Designing a nanobody against a D3-like protein

The site on protein D3-like from Ptychodera flava poses a mixed chemical problem: aromatic and aliphatic side chains lie among acidic residues and lysine-bearing loops. A binder must cover the greasy surfaces while finding partners for the polar groups it shields from water.

Target sequence: MEKYRVVPDAIGFVPDDVVNIEFGKNIVNMGTVITPTQVHNQRPSAISWPVKSSRLYTLLMTDIWPIEKIPEDPFHHWLVVNIPGCEIEKGDTLIDYLGIAPVKGYGYHRYVFLVYEQSERIKHNEEYISSTCPDGREGESIADIAKKYNLGKPMAANFLLSEYDEFCGRHCPYGWFGTCSVVCRL

Starting nanobody sequence: QVQLVESGGGLVQAGDSLRVSCAGSGFTLDIKTSGWFRQAPGKEREFVASIAINGDTEYADSVRGRFTISRDNAESMMYLQMNSLKPEDTAVYYCAATDKLRKVVYLERHYDYWGQGTQVTVSS

Every structure and binding outcome here is a computational prediction, not a measurement. Residues are numbered sequentially along each chain, not by an antibody scheme. Each candidate is compared with the parent, the best design so far, and its changes carry forward only if it becomes the new parent.

1. The binder's CDR3 takes two changes, tyrosine 106 to glycine and leucine 107 to arginine. The old residues rest against target Gly178 and Asp135, respectively. Applied to this binder, the pair is predicted to be highly detrimental to binding. No reliable pose emerges; lost packing or a looser loop could be responsible.

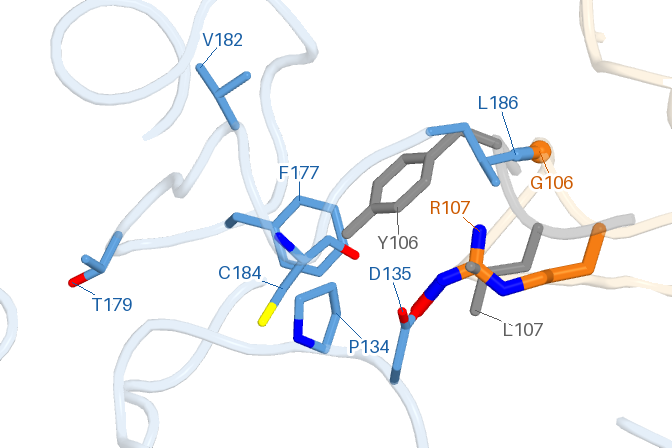
Tyrosine 106 to glycine and leucine 107 to arginine near target Asp135 and Phe177, with old side chains gray, new ones orange and target residues blue. In every panel, a dashed line is a polar contact in that particular model; the description keeps to bonds found in a majority of the models.

2. This candidate changes aspartate 56 to glycine, lysine 100 to glycine and arginine 109 to lysine. The first two graze target Lys104 and Glu72, while the arginine forms a salt bridge with target Asp135. The set is expected to weaken the complex greatly. The binder cannot be placed confidently, perhaps because glycines make CDR2 and CDR3 too flexible.

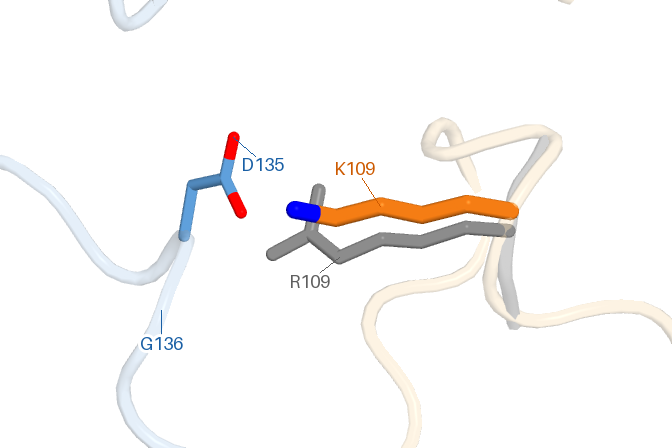
Arginine 109 to lysine, overlaid on the parent's pose, near target Asp135 and Gly136.

3. The changes are isoleucine 53 to aspartate in CDR2 and lysine 103 to histidine in CDR3. The isoleucine brushes target Tyr106; the lysine reaches past target Trp65, Phe75 and Val103 to pair with Asp63. Swapped into the parent, they boost predicted binding, and this candidate becomes the parent. Asp53 hydrogen-bonds to target Tyr106, and His103 to target Asp63, with its backbone still bonded to target Glu138. A polar ring plausibly suits this aromatic pocket containing an acid, though either change could supply the gain.

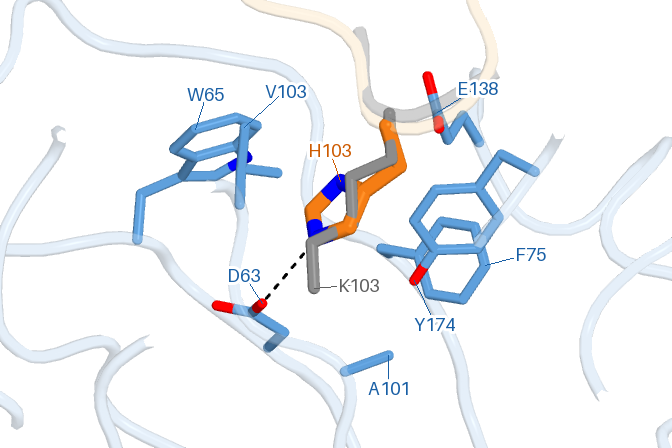
Lysine 103 to histidine among target Asp63, Trp65, Phe75 and Val103.

4. Aspartate 30 to isoleucine and lysine 32 to tryptophan in CDR1 accompany tyrosine 106 to glutamate. The aspartate has no steady partner, the lysine skims target Ile70, Glu72 and Tyr106, and the tyrosine now lies against target Tyr174 and Gly175. The combination is predicted to be very harmful to binding. No dependable pose remains to show why.

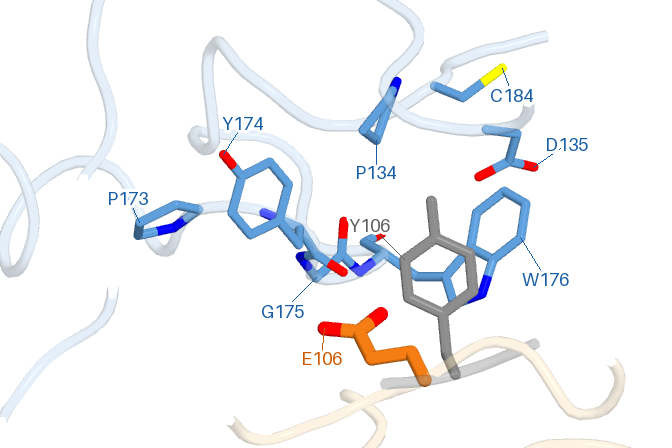
Tyrosine 106 to glutamate, overlaid on the parent's pose, near target Tyr174 and Gly175.

5. Aspartate 53 to tryptophan replaces the binder's hydrogen-bond partner for target Tyr106. The change is expected to weaken the complex severely. The pose becomes uncertain, but a bulky indole probably fits poorly here and cannot accept that bond.

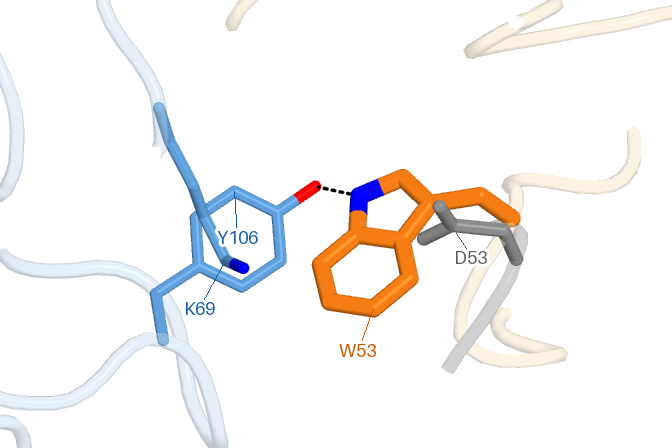
Aspartate 53 to tryptophan near target Lys69 and Tyr106.

6. This candidate changes tyrosine 59 to phenylalanine, leucine 101 to methionine and histidine 110 to threonine. The leucine nestles against target Trp65, Lys69, Glu72 and Tyr106; the others graze target Phe177 and Glu138. In the parent, these changes impair modelled binding. Met101 loses both packing and a backbone bond with target Glu72, and binder Val104 loses its backbone bond to target Glu138, suggesting that CDR3 sits less well.

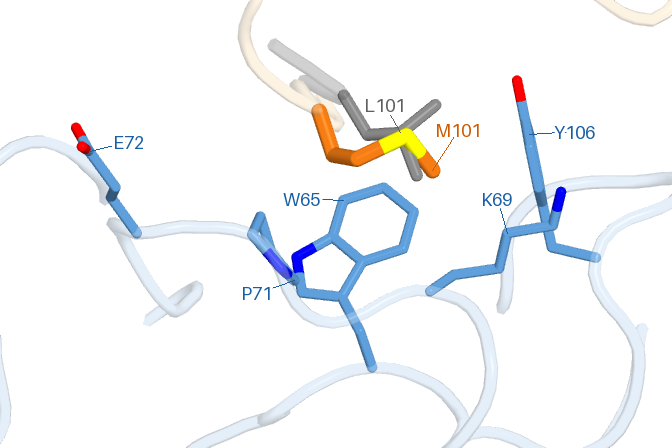
Leucine 101 to methionine near target Trp65, Lys69 and Glu72.

7. Aspartate 30 to serine comes with tyrosine 59 to glutamate. Only the tyrosine meets the target, lightly, at Phe177. The pair is predicted to be roughly neutral for binding. Neither new residue finds a lasting partner, so little seems to be at stake.

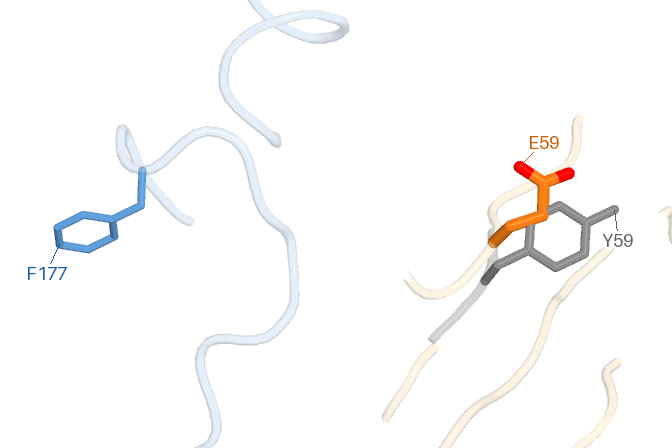
Tyrosine 59 to glutamate near target Phe177.

8. Tyrosine 59 to histidine alters the same glancing contact with target Phe177. It is expected to leave the complex essentially unchanged. His59 makes no steady contact, again suggesting that this CDR2 position is peripheral.

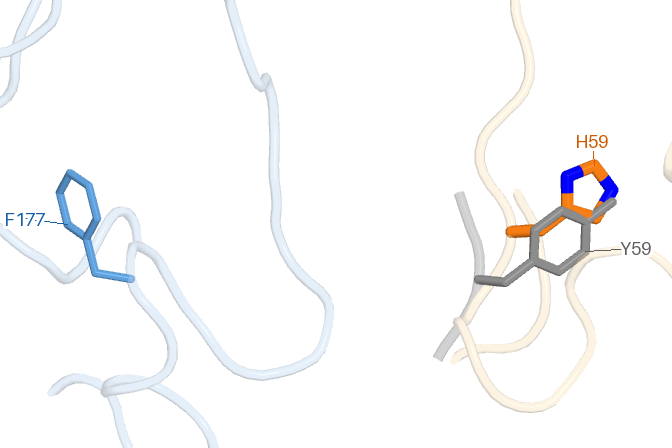
Tyrosine 59 to histidine near target Phe177.

9. The changes are aspartate 53 to asparagine and arginine 102 to threonine. The aspartate bonds to target Tyr106, and the arginine forms salt bridges with target Asp73 and Glu138. Together they sharply impair predicted binding. Asn53 keeps its bond, but Thr102 offers only a hydrogen bond to Glu138, and binder Leu101 and His103 lose some packing. Removing a positive charge between acids is the likelier cause.

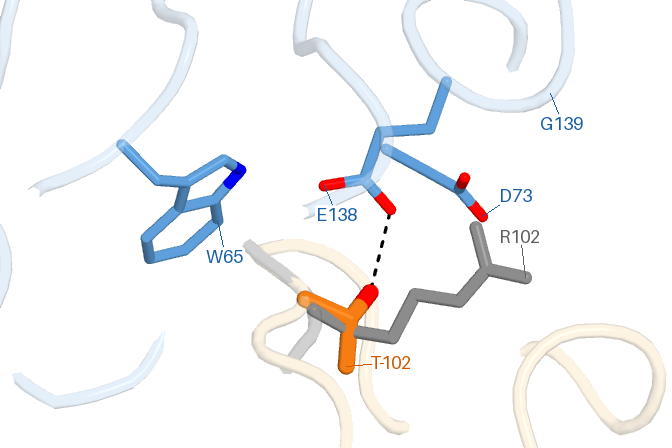
Arginine 102 to threonine near target Asp73 and Glu138.

10. Alanine 52 to arginine lengthens a CDR2 side chain that scarcely reaches target Tyr106. Applied to this binder, it is predicted to benefit binding, and the candidate becomes the parent. Arg52 lies against target Val103 and Tyr106, and binder Arg102 gains packing with target Glu138. No new salt bridge appears, so reach probably matters more than charge.

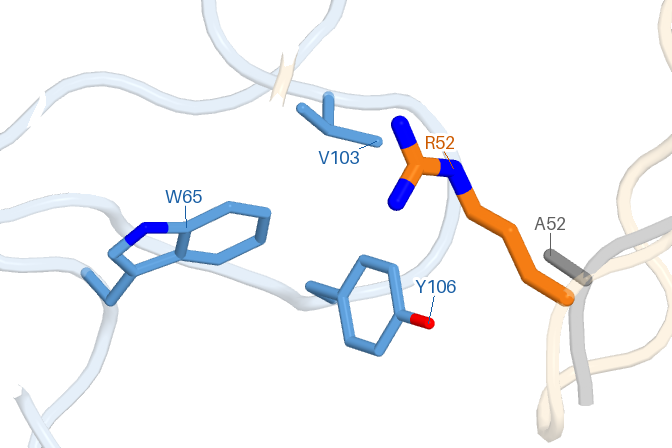
Alanine 52 to arginine near target Trp65, Val103 and Tyr106.

11. Threonine 33 to leucine joins histidine 103 to proline. The threonine has no stable contact; the histidine fills the aromatic pocket, bonding to target Asp63 and Glu138. The pair is expected to weaken the complex. Pro103 still touches target Trp65 and Phe75, but those bonds disappear, as does the salt bridge from binder Arg102 to target Asp73. Proline has neither a polar side chain nor a backbone NH, which may explain the loss.

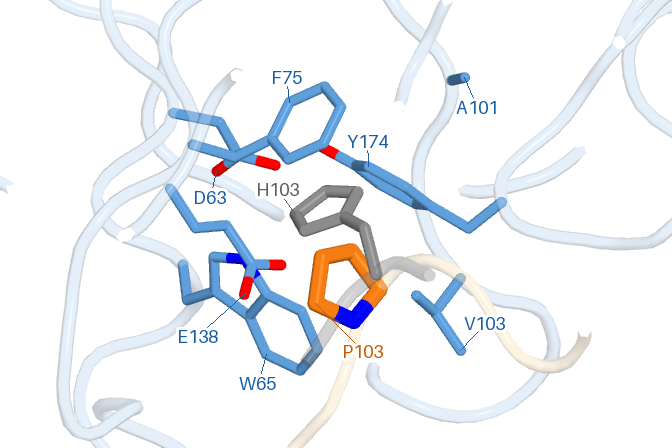
Histidine 103 to proline among target Asp63, Trp65, Phe75 and Glu138.

12. Arginine 109 to lysine now comes alone, in a parent whose arginine only skims target Asp135 and Gly136. The change does not appreciably alter predicted binding. Lys109 forms a salt bridge with Asp135, so either cation apparently serves. This points toward the glycines in candidate 2, although that parent differs.

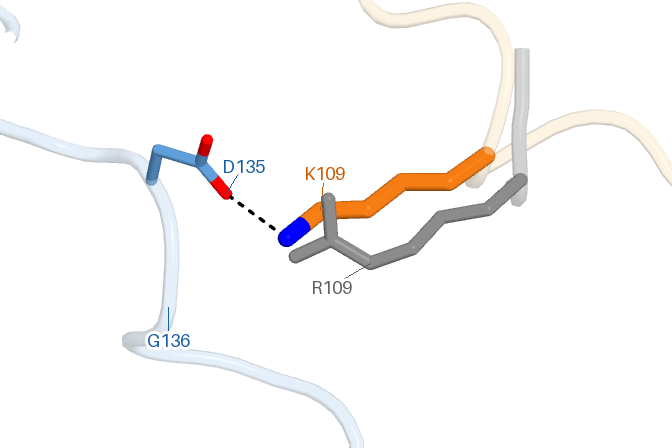
Arginine 109 to lysine near target Asp135 and Gly136.

13. Aspartate 30 to glycine removes a CDR1 side chain with no regular target partner. It is predicted to be about neutral for binding. Gly30 has none either, consistent with a position outside the interface.

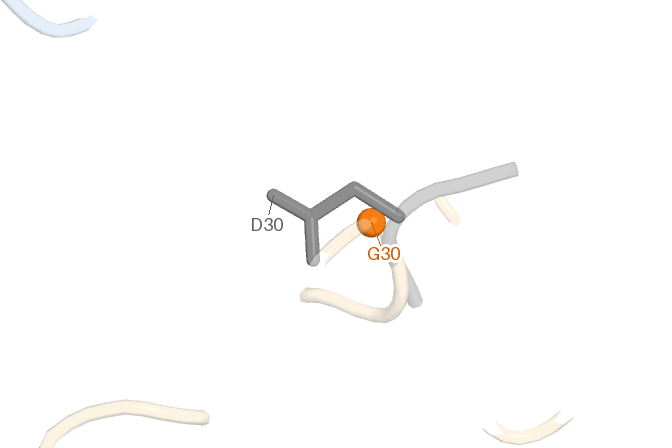
Aspartate 30 to glycine, with no target residue close enough to draw.

14. This candidate changes arginine 52 to aspartate, aspartate 56 to asparagine and tyrosine 106 to leucine. On the target, the arginine covers Val103 and Tyr106, the aspartate Lys104, and the tyrosine Phe177. A weaker complex is expected. Leu106 keeps its contact and Asp52 bonds to target Tyr106, but binder positions 52 and 103 both lose target Val103. Asn56 bonds to the target's Lys104 backbone in place of binder Asn54. Uncovering the valine may contribute to the decline.

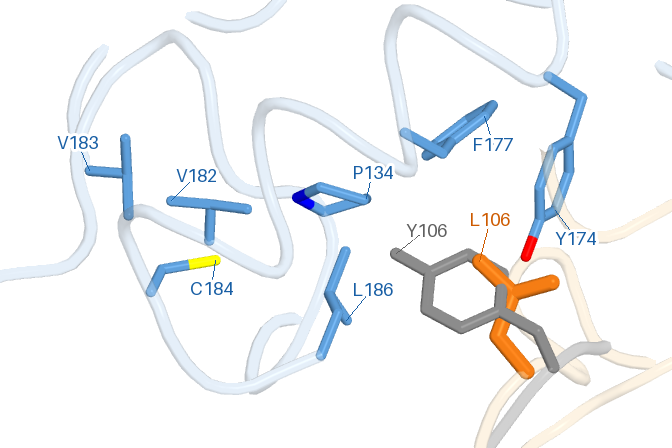
Tyrosine 106 to leucine near target Tyr174 and Phe177.

15. Arginine 52 to asparagine, glutamate 58 to threonine and arginine 102 to isoleucine come together. Arg52 touches target Val103 and Tyr106, Glu58 has no steady partner, and Arg102 engages target Asp73 and Glu138. Swapped into the parent, they impair modelled binding. Asn52 bonds to target Tyr106 and Thr58 meets target Tyr174, but this apparently cannot offset losing position 52's valine contact and position 102's salt bridge.

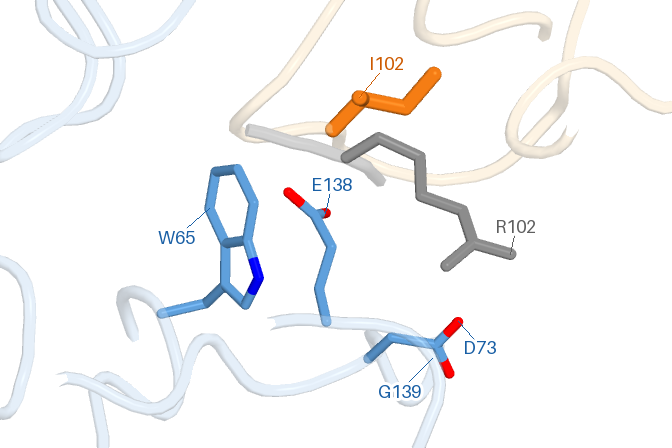
Arginine 102 to isoleucine near target Trp65, Asp73 and Glu138.

16. The changes are aspartate 30 to glycine, aspartate 56 to isoleucine and histidine 110 to asparagine. Asp30 lacks a partner, Asp56 leans on target Lys104, and His110 grazes target Glu138. The set is predicted to be beneficial for binding, and this candidate becomes the parent. Asn110 hydrogen-bonds to Glu138, while Ile56 only brushes Lys104. The new bond is a plausible cause, though no candidate isolates it.

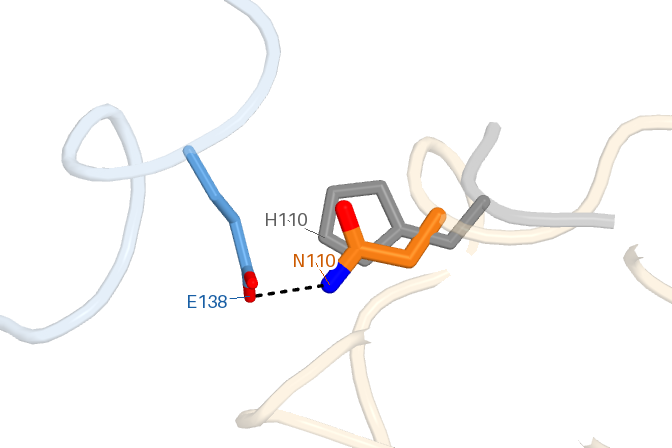
Histidine 110 to asparagine beside target Glu138.

17. Valine 104 to proline accompanies asparagine 110 to serine. The valine rests on target Pro134 and bonds through its backbone to target Glu138, which the asparagine also holds. The pair is expected to weaken the complex greatly. No trustworthy pose results; proline's missing NH and serine's shorter reach could both release Glu138.

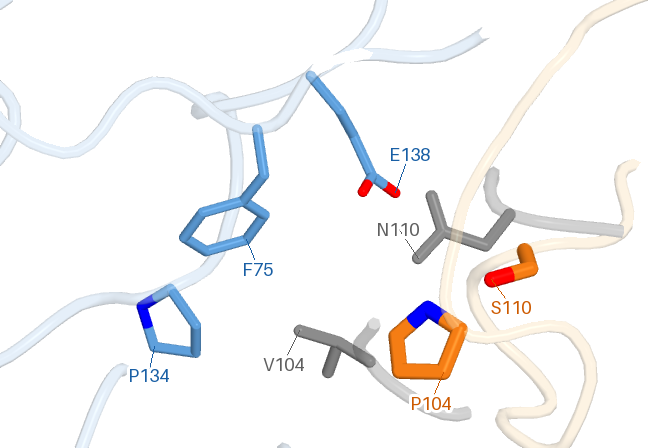
Valine 104 to proline and asparagine 110 to serine near target Phe75, Pro134 and Glu138.

The best design is candidate 16, which has a confidently modelled interface and is predicted to bind far better than the start. It carries forward Gly30, Arg52, Asp53, Ile56, His103 and Asn110.

Final sequence: QVQLVESGGGLVQAGDSLRVSCAGSGFTLGIKTSGWFRQAPGKEREFVASIRDNGITEYADSVRGRFTISRDNAESMMYLQMNSLKPEDTAVYYCAATDKLRHVVYLERNYDYWGQGTQVTVSS

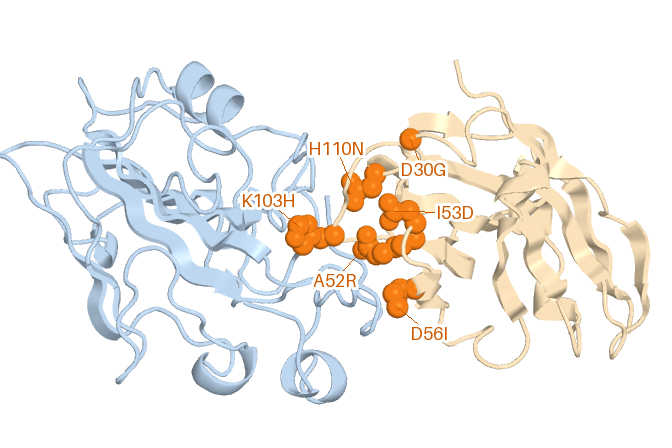
The final complex, with the target pale blue, the binder pale orange and side chains that differ from the start as orange spheres.

The predictions favor an interface carried mainly by CDR3. It places hydrophobic Leu101 against target Trp65 and Lys69, positive Arg102 beside target Asp73, and the polar ring of His103 in the aromatic pocket at target Asp63. Target Glu138 is held by binder Asn110 and the backbone of His103 and Val104, while either arginine or lysine at 109 can pair with target Asp135. In CDR2, they favor a long side chain at 52 across target Val103 and Tyr106, a small hydrogen-bond acceptor at 53, and Asn54 bonded to the target's loop backbone.

Binder positions 30 and 59 appear tolerant. The predictions disfavor tryptophan at 53 and, on the less certain evidence of combined changes, uncharged residues at 102, proline at 103 or 104, new glycines in CDR2 or CDR3, and replacement of the binder's Tyr106.